The target is a Pseudomonas protein containing a surface-adhesin protein E-like domain. The site lies across several of its β-strands and their neighboring loops, where aromatic and aliphatic side chains sit among charged ones.

Target sequence: MTATRTPIIVCAAALPVTAMGADTPKSAQDFQDSDTWHEVFKGANDQTVSTKGAVRTDAGRYEVWFKIESPLPHICHGNAFARSPADSVICESEKRSKAESSVSYYEINCARGTSRITQSIDYNFEGEVITQSDNESAKWTRPFPDSIGEGLNRLFCKQGN

The binder is a nanobody, and its starting sequence is: QVQLVESGGGLVQAGGSLRLSCAASGSISDFFLIGWYRQAPGKQREVVATSTDDGKTYYADSVKGRFTISRDNDKNTVDLQMNNLKPEDTADYYCRAFKINRRPRILSYWGQGTQVTVSS

All structures and changes in binding described here come from computation, with none measured by experiment. Residues are numbered sequentially along each chain, not by an antibody scheme.

## I106R

Q: Binder Ile106, in CDR3, rests against target Trp65, Gln119 and Ile121, and its backbone hydrogen-bonds to Gln119 and Gln132. Is predicted binding enhanced by I106R?

A: No, it is greatly diminished, and the starting design stays. The variant cannot be placed on the target with confidence, so its contacts are unknown. A long, charged arginine probably fits poorly against the hydrophobic surface of target Trp65 and Ile121.

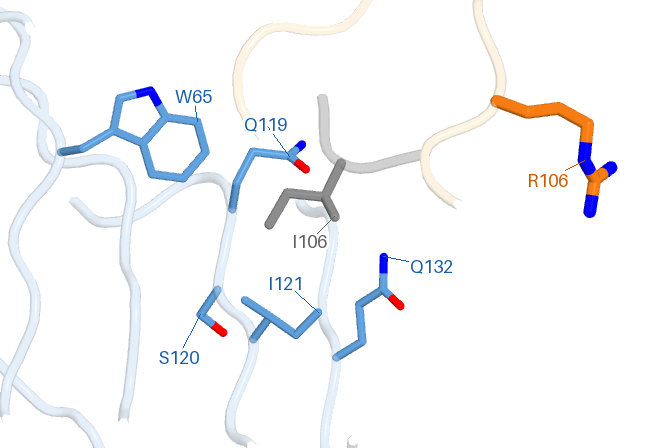
I106R is laid onto the earlier pose, with the old side chain gray, the new one orange, and target Trp65, Gln119, Ser120, Ile121 and Gln132 blue. Each close-up shows one of several predicted models, with close polar atoms joined by dashes; the discussion ignores those that don't recur across predictions.

## F98Y

Q: Binder Phe98, in CDR3, touches target Ile121 and Val129. Is the F98Y variant expected to bind more tightly or more loosely than the best design so far?

A: More tightly, by prediction, and F98Y is carried forward. Tyrosine keeps both contacts. Elsewhere, binder Thr50 gains a hydrogen bond to the backbone of target Gly127, and binder Arg102 replaces Pro104 against target Tyr105. The added hydroxyl has no evident partner, so the benefit may come from a small adjustment in how the binder sits.

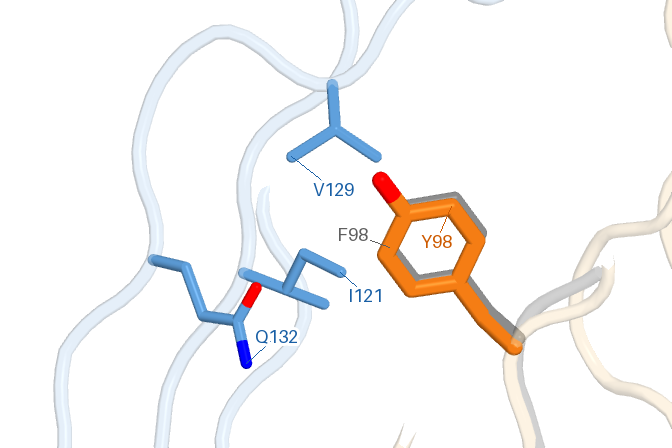
F98Y is shown with target Ile121, Val129 and Gln132.

## F32L

Q: Binder Phe32, in CDR1, now lies against target Val103, Ile121 and Tyr123. Is the F32L variant an improvement over the best design so far?

A: Yes, it is a predicted improvement, and F32L is kept. Leucine touches only target Val103 in this model, and binder Arg102 leaves target Tyr105. These losses do not explain the gain, though a smaller hydrophobic side chain may be easier to accommodate.

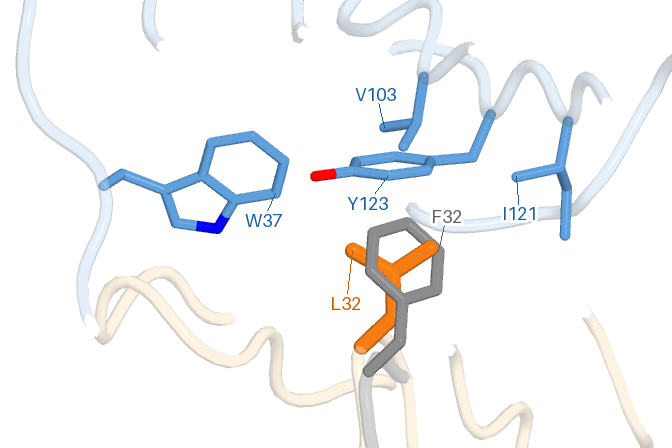
F32L is shown with target Trp37, Val103, Ile121 and Tyr123.

## Y98W

Q: Binder Tyr98 sits on target Ile121 and Val129. Does Y98W enhance binding?

A: No, computed binding is sharply diminished, so tyrosine stays. Tryptophan finds no stable contact, and the binder shifts on the target. Binder Thr50 loses its hydrogen bond to target Gly127, and binder Tyr58 separates from target Glu100 and Tyr123. The double ring seems too bulky for a space that accepts phenylalanine or tyrosine.

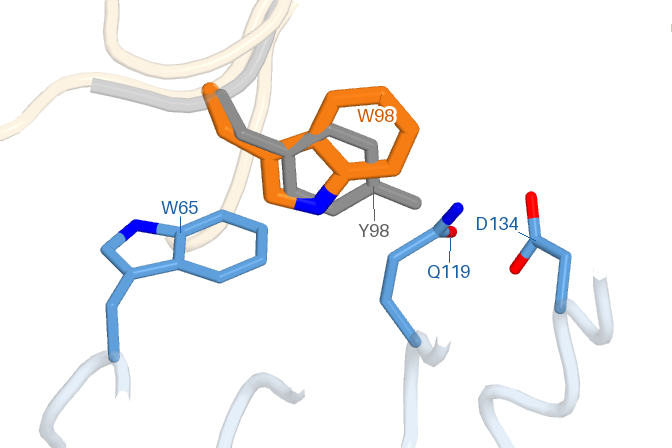
Y98W is shown with target Trp65, Gln119 and Asp134, the old binder laid onto the new pose.

## T50R

Q: Binder Thr50, in CDR2, lies against target Gly127 and hydrogen-bonds to its backbone. Would you expect the T50R variant to bind more tightly or more loosely than the best design so far?

A: Far more loosely, according to the prediction, so threonine remains. Arginine hydrogen-bonds to the backbone of target Glu126 and Gly127 and touches Gly127 and Glu128, while the backbone of binder Ile106 bonds to target Gln132. However, binder Tyr58 loses contact with target Glu100 and Tyr123. Fitting a long side chain beside this loop may cost more in packing than the new bonds repay.

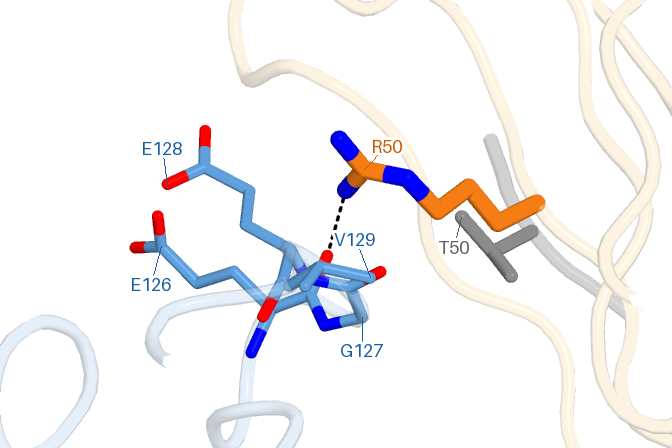
T50R is shown with target Glu126, Gly127, Glu128 and Val129.

## D53F

Q: Binder Asp53, in CDR2, touches and hydrogen-bonds to target Trp37 and forms a salt bridge with Lys52. Does D53F improve on the best design so far?

A: No, it is a predicted step backward, and aspartate stays. Phenylalanine lies against target Thr36 and Trp37 but can form neither the hydrogen bond nor the salt bridge. Nonpolar contact apparently does not make up for them.

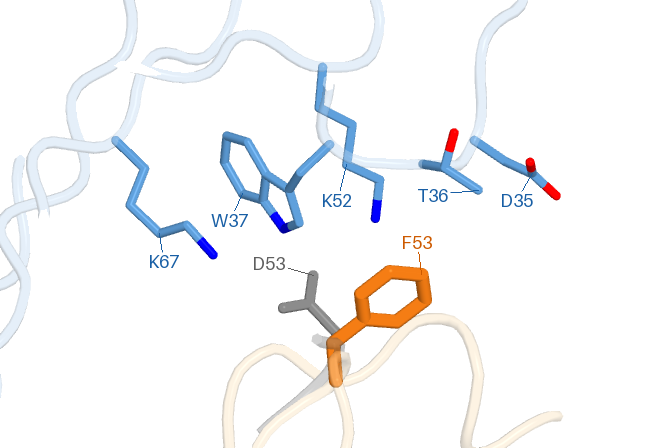
D53F is shown with target Asp35, Thr36, Trp37, Lys52 and Lys67.

## R105F

Q: Binder Arg105, in CDR3, forms a salt bridge with target Glu136. Is binding enhanced by R105F?

A: No, predicted binding is essentially unaltered, and the mutation is not kept. Phenylalanine trades the salt bridge for contact with target Trp65, Tyr105 and Gln119. Binder Arg102 gains a salt bridge with target Glu63, while binder Ile106 loses touch with target Gln119 and Ser120. The gains and losses plausibly cancel.

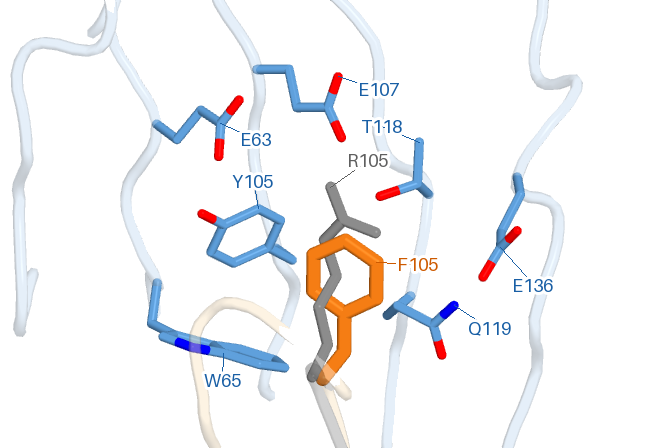
R105F is shown with target residues including Glu63, Trp65, Tyr105, Gln119 and Glu136.

## D30N and T52D

Q: Binder Asp30, in CDR1, has no lasting contact with the target, while binder Thr52, in CDR2, touches target Tyr123. Does the variant with D30N and T52D bind more tightly or more loosely than the best design so far?

A: It is predicted to bind more tightly, and both mutations are carried forward. Asn30 still has no partner. Asp52 keeps the contact with target Tyr123 and adds a hydrogen bond to it, despite lying near the negative charge of target Glu100. Binder Asp54 also comes to rest on target Trp37. The new hydrogen bond is a plausible contributor, but neither mutation is tested alone.

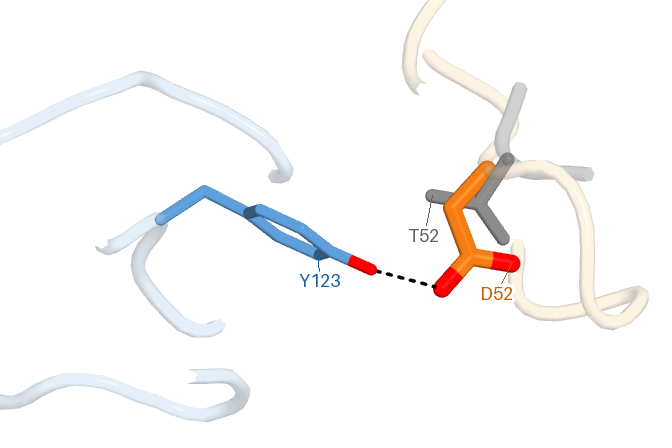
T52D is shown with target Tyr123.

## I34A and L107R

Q: Neither binder Ile34, in CDR1, nor binder Leu107, in CDR3, consistently touches the target. Is the variant with I34A and L107R an improvement over the best design so far?

A: No, it is computed to be on par, and neither mutation is kept. The new residues do not engage the target either, which probably explains why little changes.

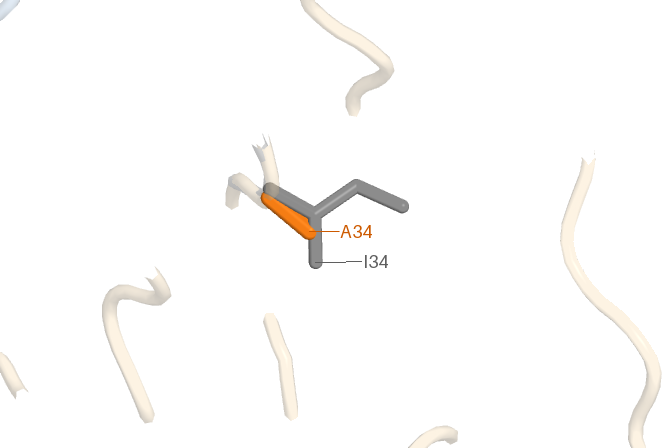
I34A is shown, with no target residue close enough to draw.

## I100V and P104D

Q: In CDR3, binder Ile100 touches target Trp65. Binder Pro104 rests on target Tyr105, and its backbone hydrogen-bonds to target Gln119. Do I100V and P104D together enhance binding?

A: No, predicted binding is greatly diminished, and both are dropped. No reliable model of the complex emerges. Valine may be too short to reach target Trp65, and aspartate replaces a rigid, nonpolar ring with a charge. Either or both could be responsible.

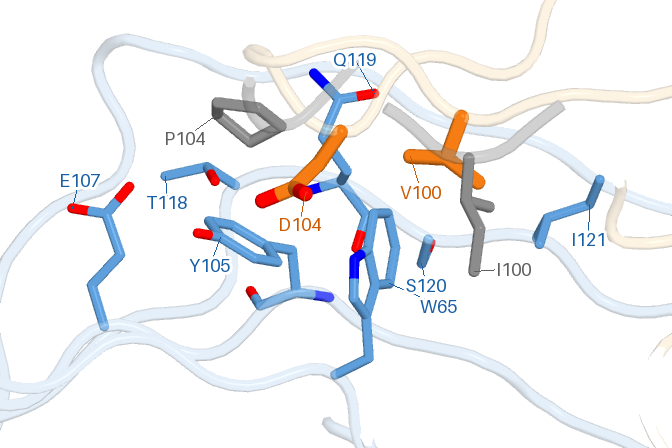
I100V and P104D are laid onto the earlier pose, with target residues including Trp65, Tyr105 and Gln119.

## Y98F and I100L

Q: Binder Tyr98 contacts target Ile121 and Val129, and binder Ile100 contacts target Trp65. With Y98F and I100L, is binding tighter or looser than in the best design so far?

A: Much looser, by prediction, so neither is adopted. Phe98 keeps the same partners, and Leu100 reaches target Trp37 and Lys52 as well as Trp65, so the contacts do not explain the loss. Y98F undoes an earlier favorable mutation and probably contributes. Leucine's different branching may also matter, but its effect is not isolated.

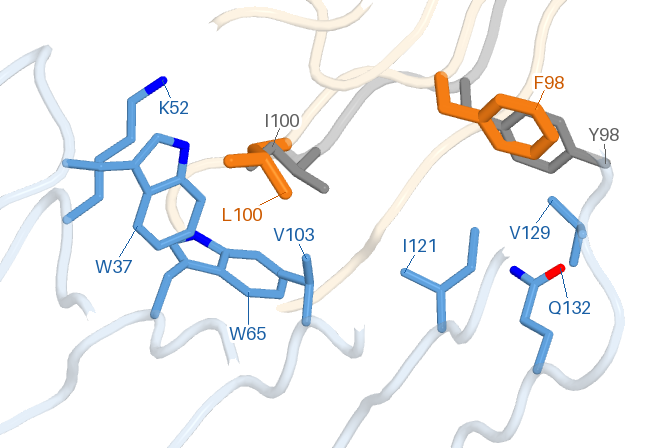
Y98F and I100L are shown with target residues including Trp37, Lys52, Trp65, Ile121 and Val129.

## Y58T and R105Y

Q: Binder Tyr58, in CDR2, now lies against target Glu126, while binder Arg105 only grazes target Gln119 and Glu136. Do Y58T and R105Y improve on the best design so far?

A: No, the pair is a computed step backward and is not kept. Thr58 touches target Glu126 and hydrogen-bonds to its backbone, while Tyr105 just brushes target Trp65 and Gln119. Since phenylalanine is tolerated at binder position 105, losing the Tyr58 ring is the likelier cause, though this variant cannot establish that.

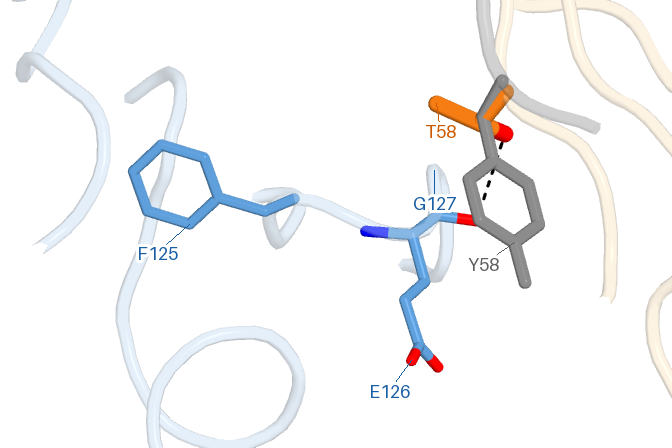
Y58T is shown with target Phe125, Glu126 and Gly127.

## L107R

Q: Binder Leu107 makes no persistent contact with the target. Is binding enhanced by L107R alone?

A: No, modelled binding is essentially unaltered, and leucine stays. Arginine finds no partner either. Elsewhere, binder Asp61 gains a salt bridge with target Lys95 but approaches the like-charged Glu126, and binder Arg105 touches target Asp134. These changes appear to have little net effect.

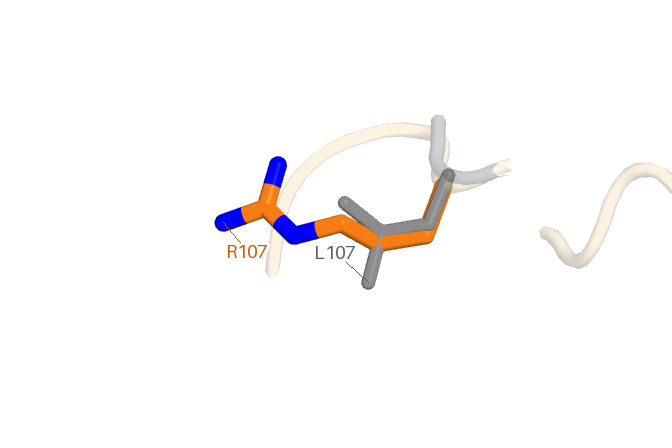
L107R is shown, with no target residue near enough to draw.

## K99L

Q: Binder Lys99, in CDR3, has no regular partner on the target. Does the K99L variant bind more tightly or more loosely than the best design so far?

A: Neither; it is predicted to bind about as well, and lysine is retained. Leucine also stays out of contact. Although both its neighbors meet the target, this side chain probably points away from it.

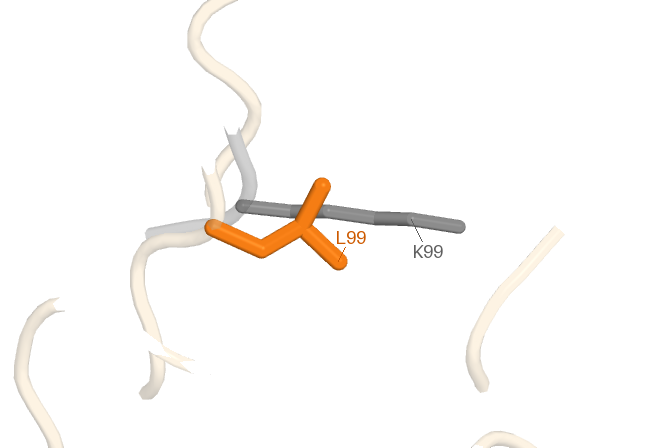
K99L is shown, with no target residue close enough to include.

## K56M

Q: Binder Lys56, in CDR2, forms salt bridges with target Glu69 and Glu100, lies against the latter, and sits near the positive charge of target Lys67. Is the K56M variant an improvement over the best design so far?

A: No, it is a large predicted step backward, and lysine stays. The variant's position on the target is too uncertain to show contacts. Methionine has a similar length but no charge, which suggests that the salt bridges matter much more than any repulsion from target Lys67.

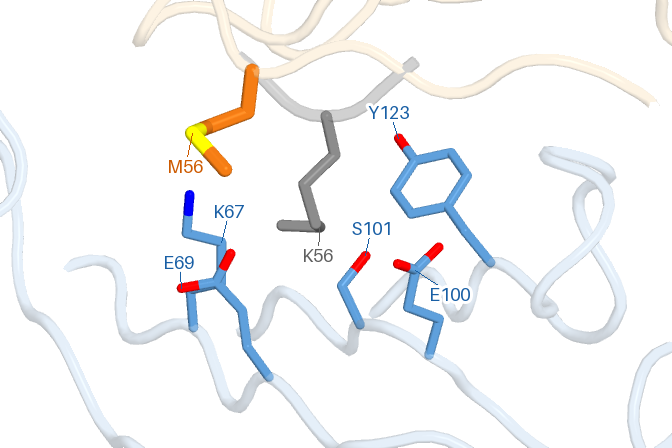
K56M is shown with target Lys67, Glu69, Glu100, Ser101 and Tyr123.

## What the predictions favor

The best design overall carries D30N, F32L, T52D and F98Y. Its interface is modelled with confidence, and it is predicted to bind far better than the starting nanobody.

Final sequence: QVQLVESGGGLVQAGGSLRLSCAASGSISNFLLIGWYRQAPGKQREVVATSDDDGKTYYADSVKGRFTISRDNDKNTVDLQMNNLKPEDTADYYCRAYKINRRPRILSYWGQGTQVTVSS

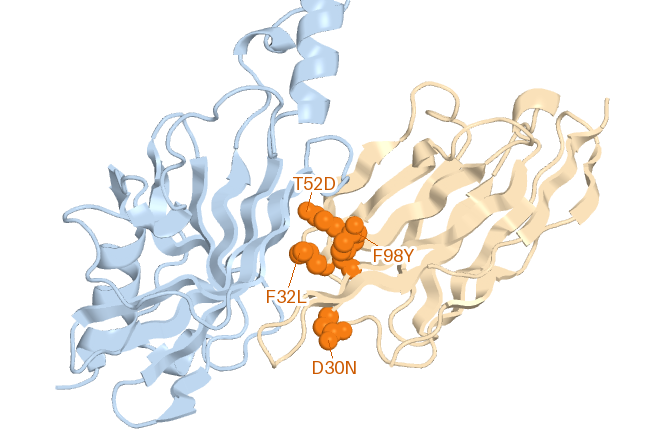
The whole final complex is shown with the target pale blue, the binder pale orange, and the side chains that differ from the start as orange spheres.

The predictions favor a binder that covers the target's nonpolar patch with side chains of fitting size. Binder Leu32 meets target Val103, Ile121 and Tyr123, and does better than phenylalanine. Binder Tyr98 covers target Ile121 and Val129, and is preferred to phenylalanine and especially to tryptophan. Binder Ile106 belongs against target Trp65 and Ile121. Binder Ile100, Pro104 and Tyr58 also seem worth keeping, although the evidence for them comes only from paired mutations.

In CDR2, the predictions favor matched charges and hydrogen bonds. Binder Asp53 pairs with target Trp37 and Lys52, binder Lys56 pairs with target Glu69 and Glu100, and the compact binder Thr50 suits the loop around target Gly127. Binder Asp52, which hydrogen-bonds to target Tyr123, is favored in combination with Asn30.

The changes to avoid are arginine at binder position 50 or 106, tryptophan at 98, and nonpolar replacements for the charges at 53 and 56. Positions 34, 99, 105 and 107 each tolerate a substitution without predicted gain. Across these variants, extra contacts alone are a poor guide to predicted binding, and preserving the existing packing and charge pairs appears to matter more.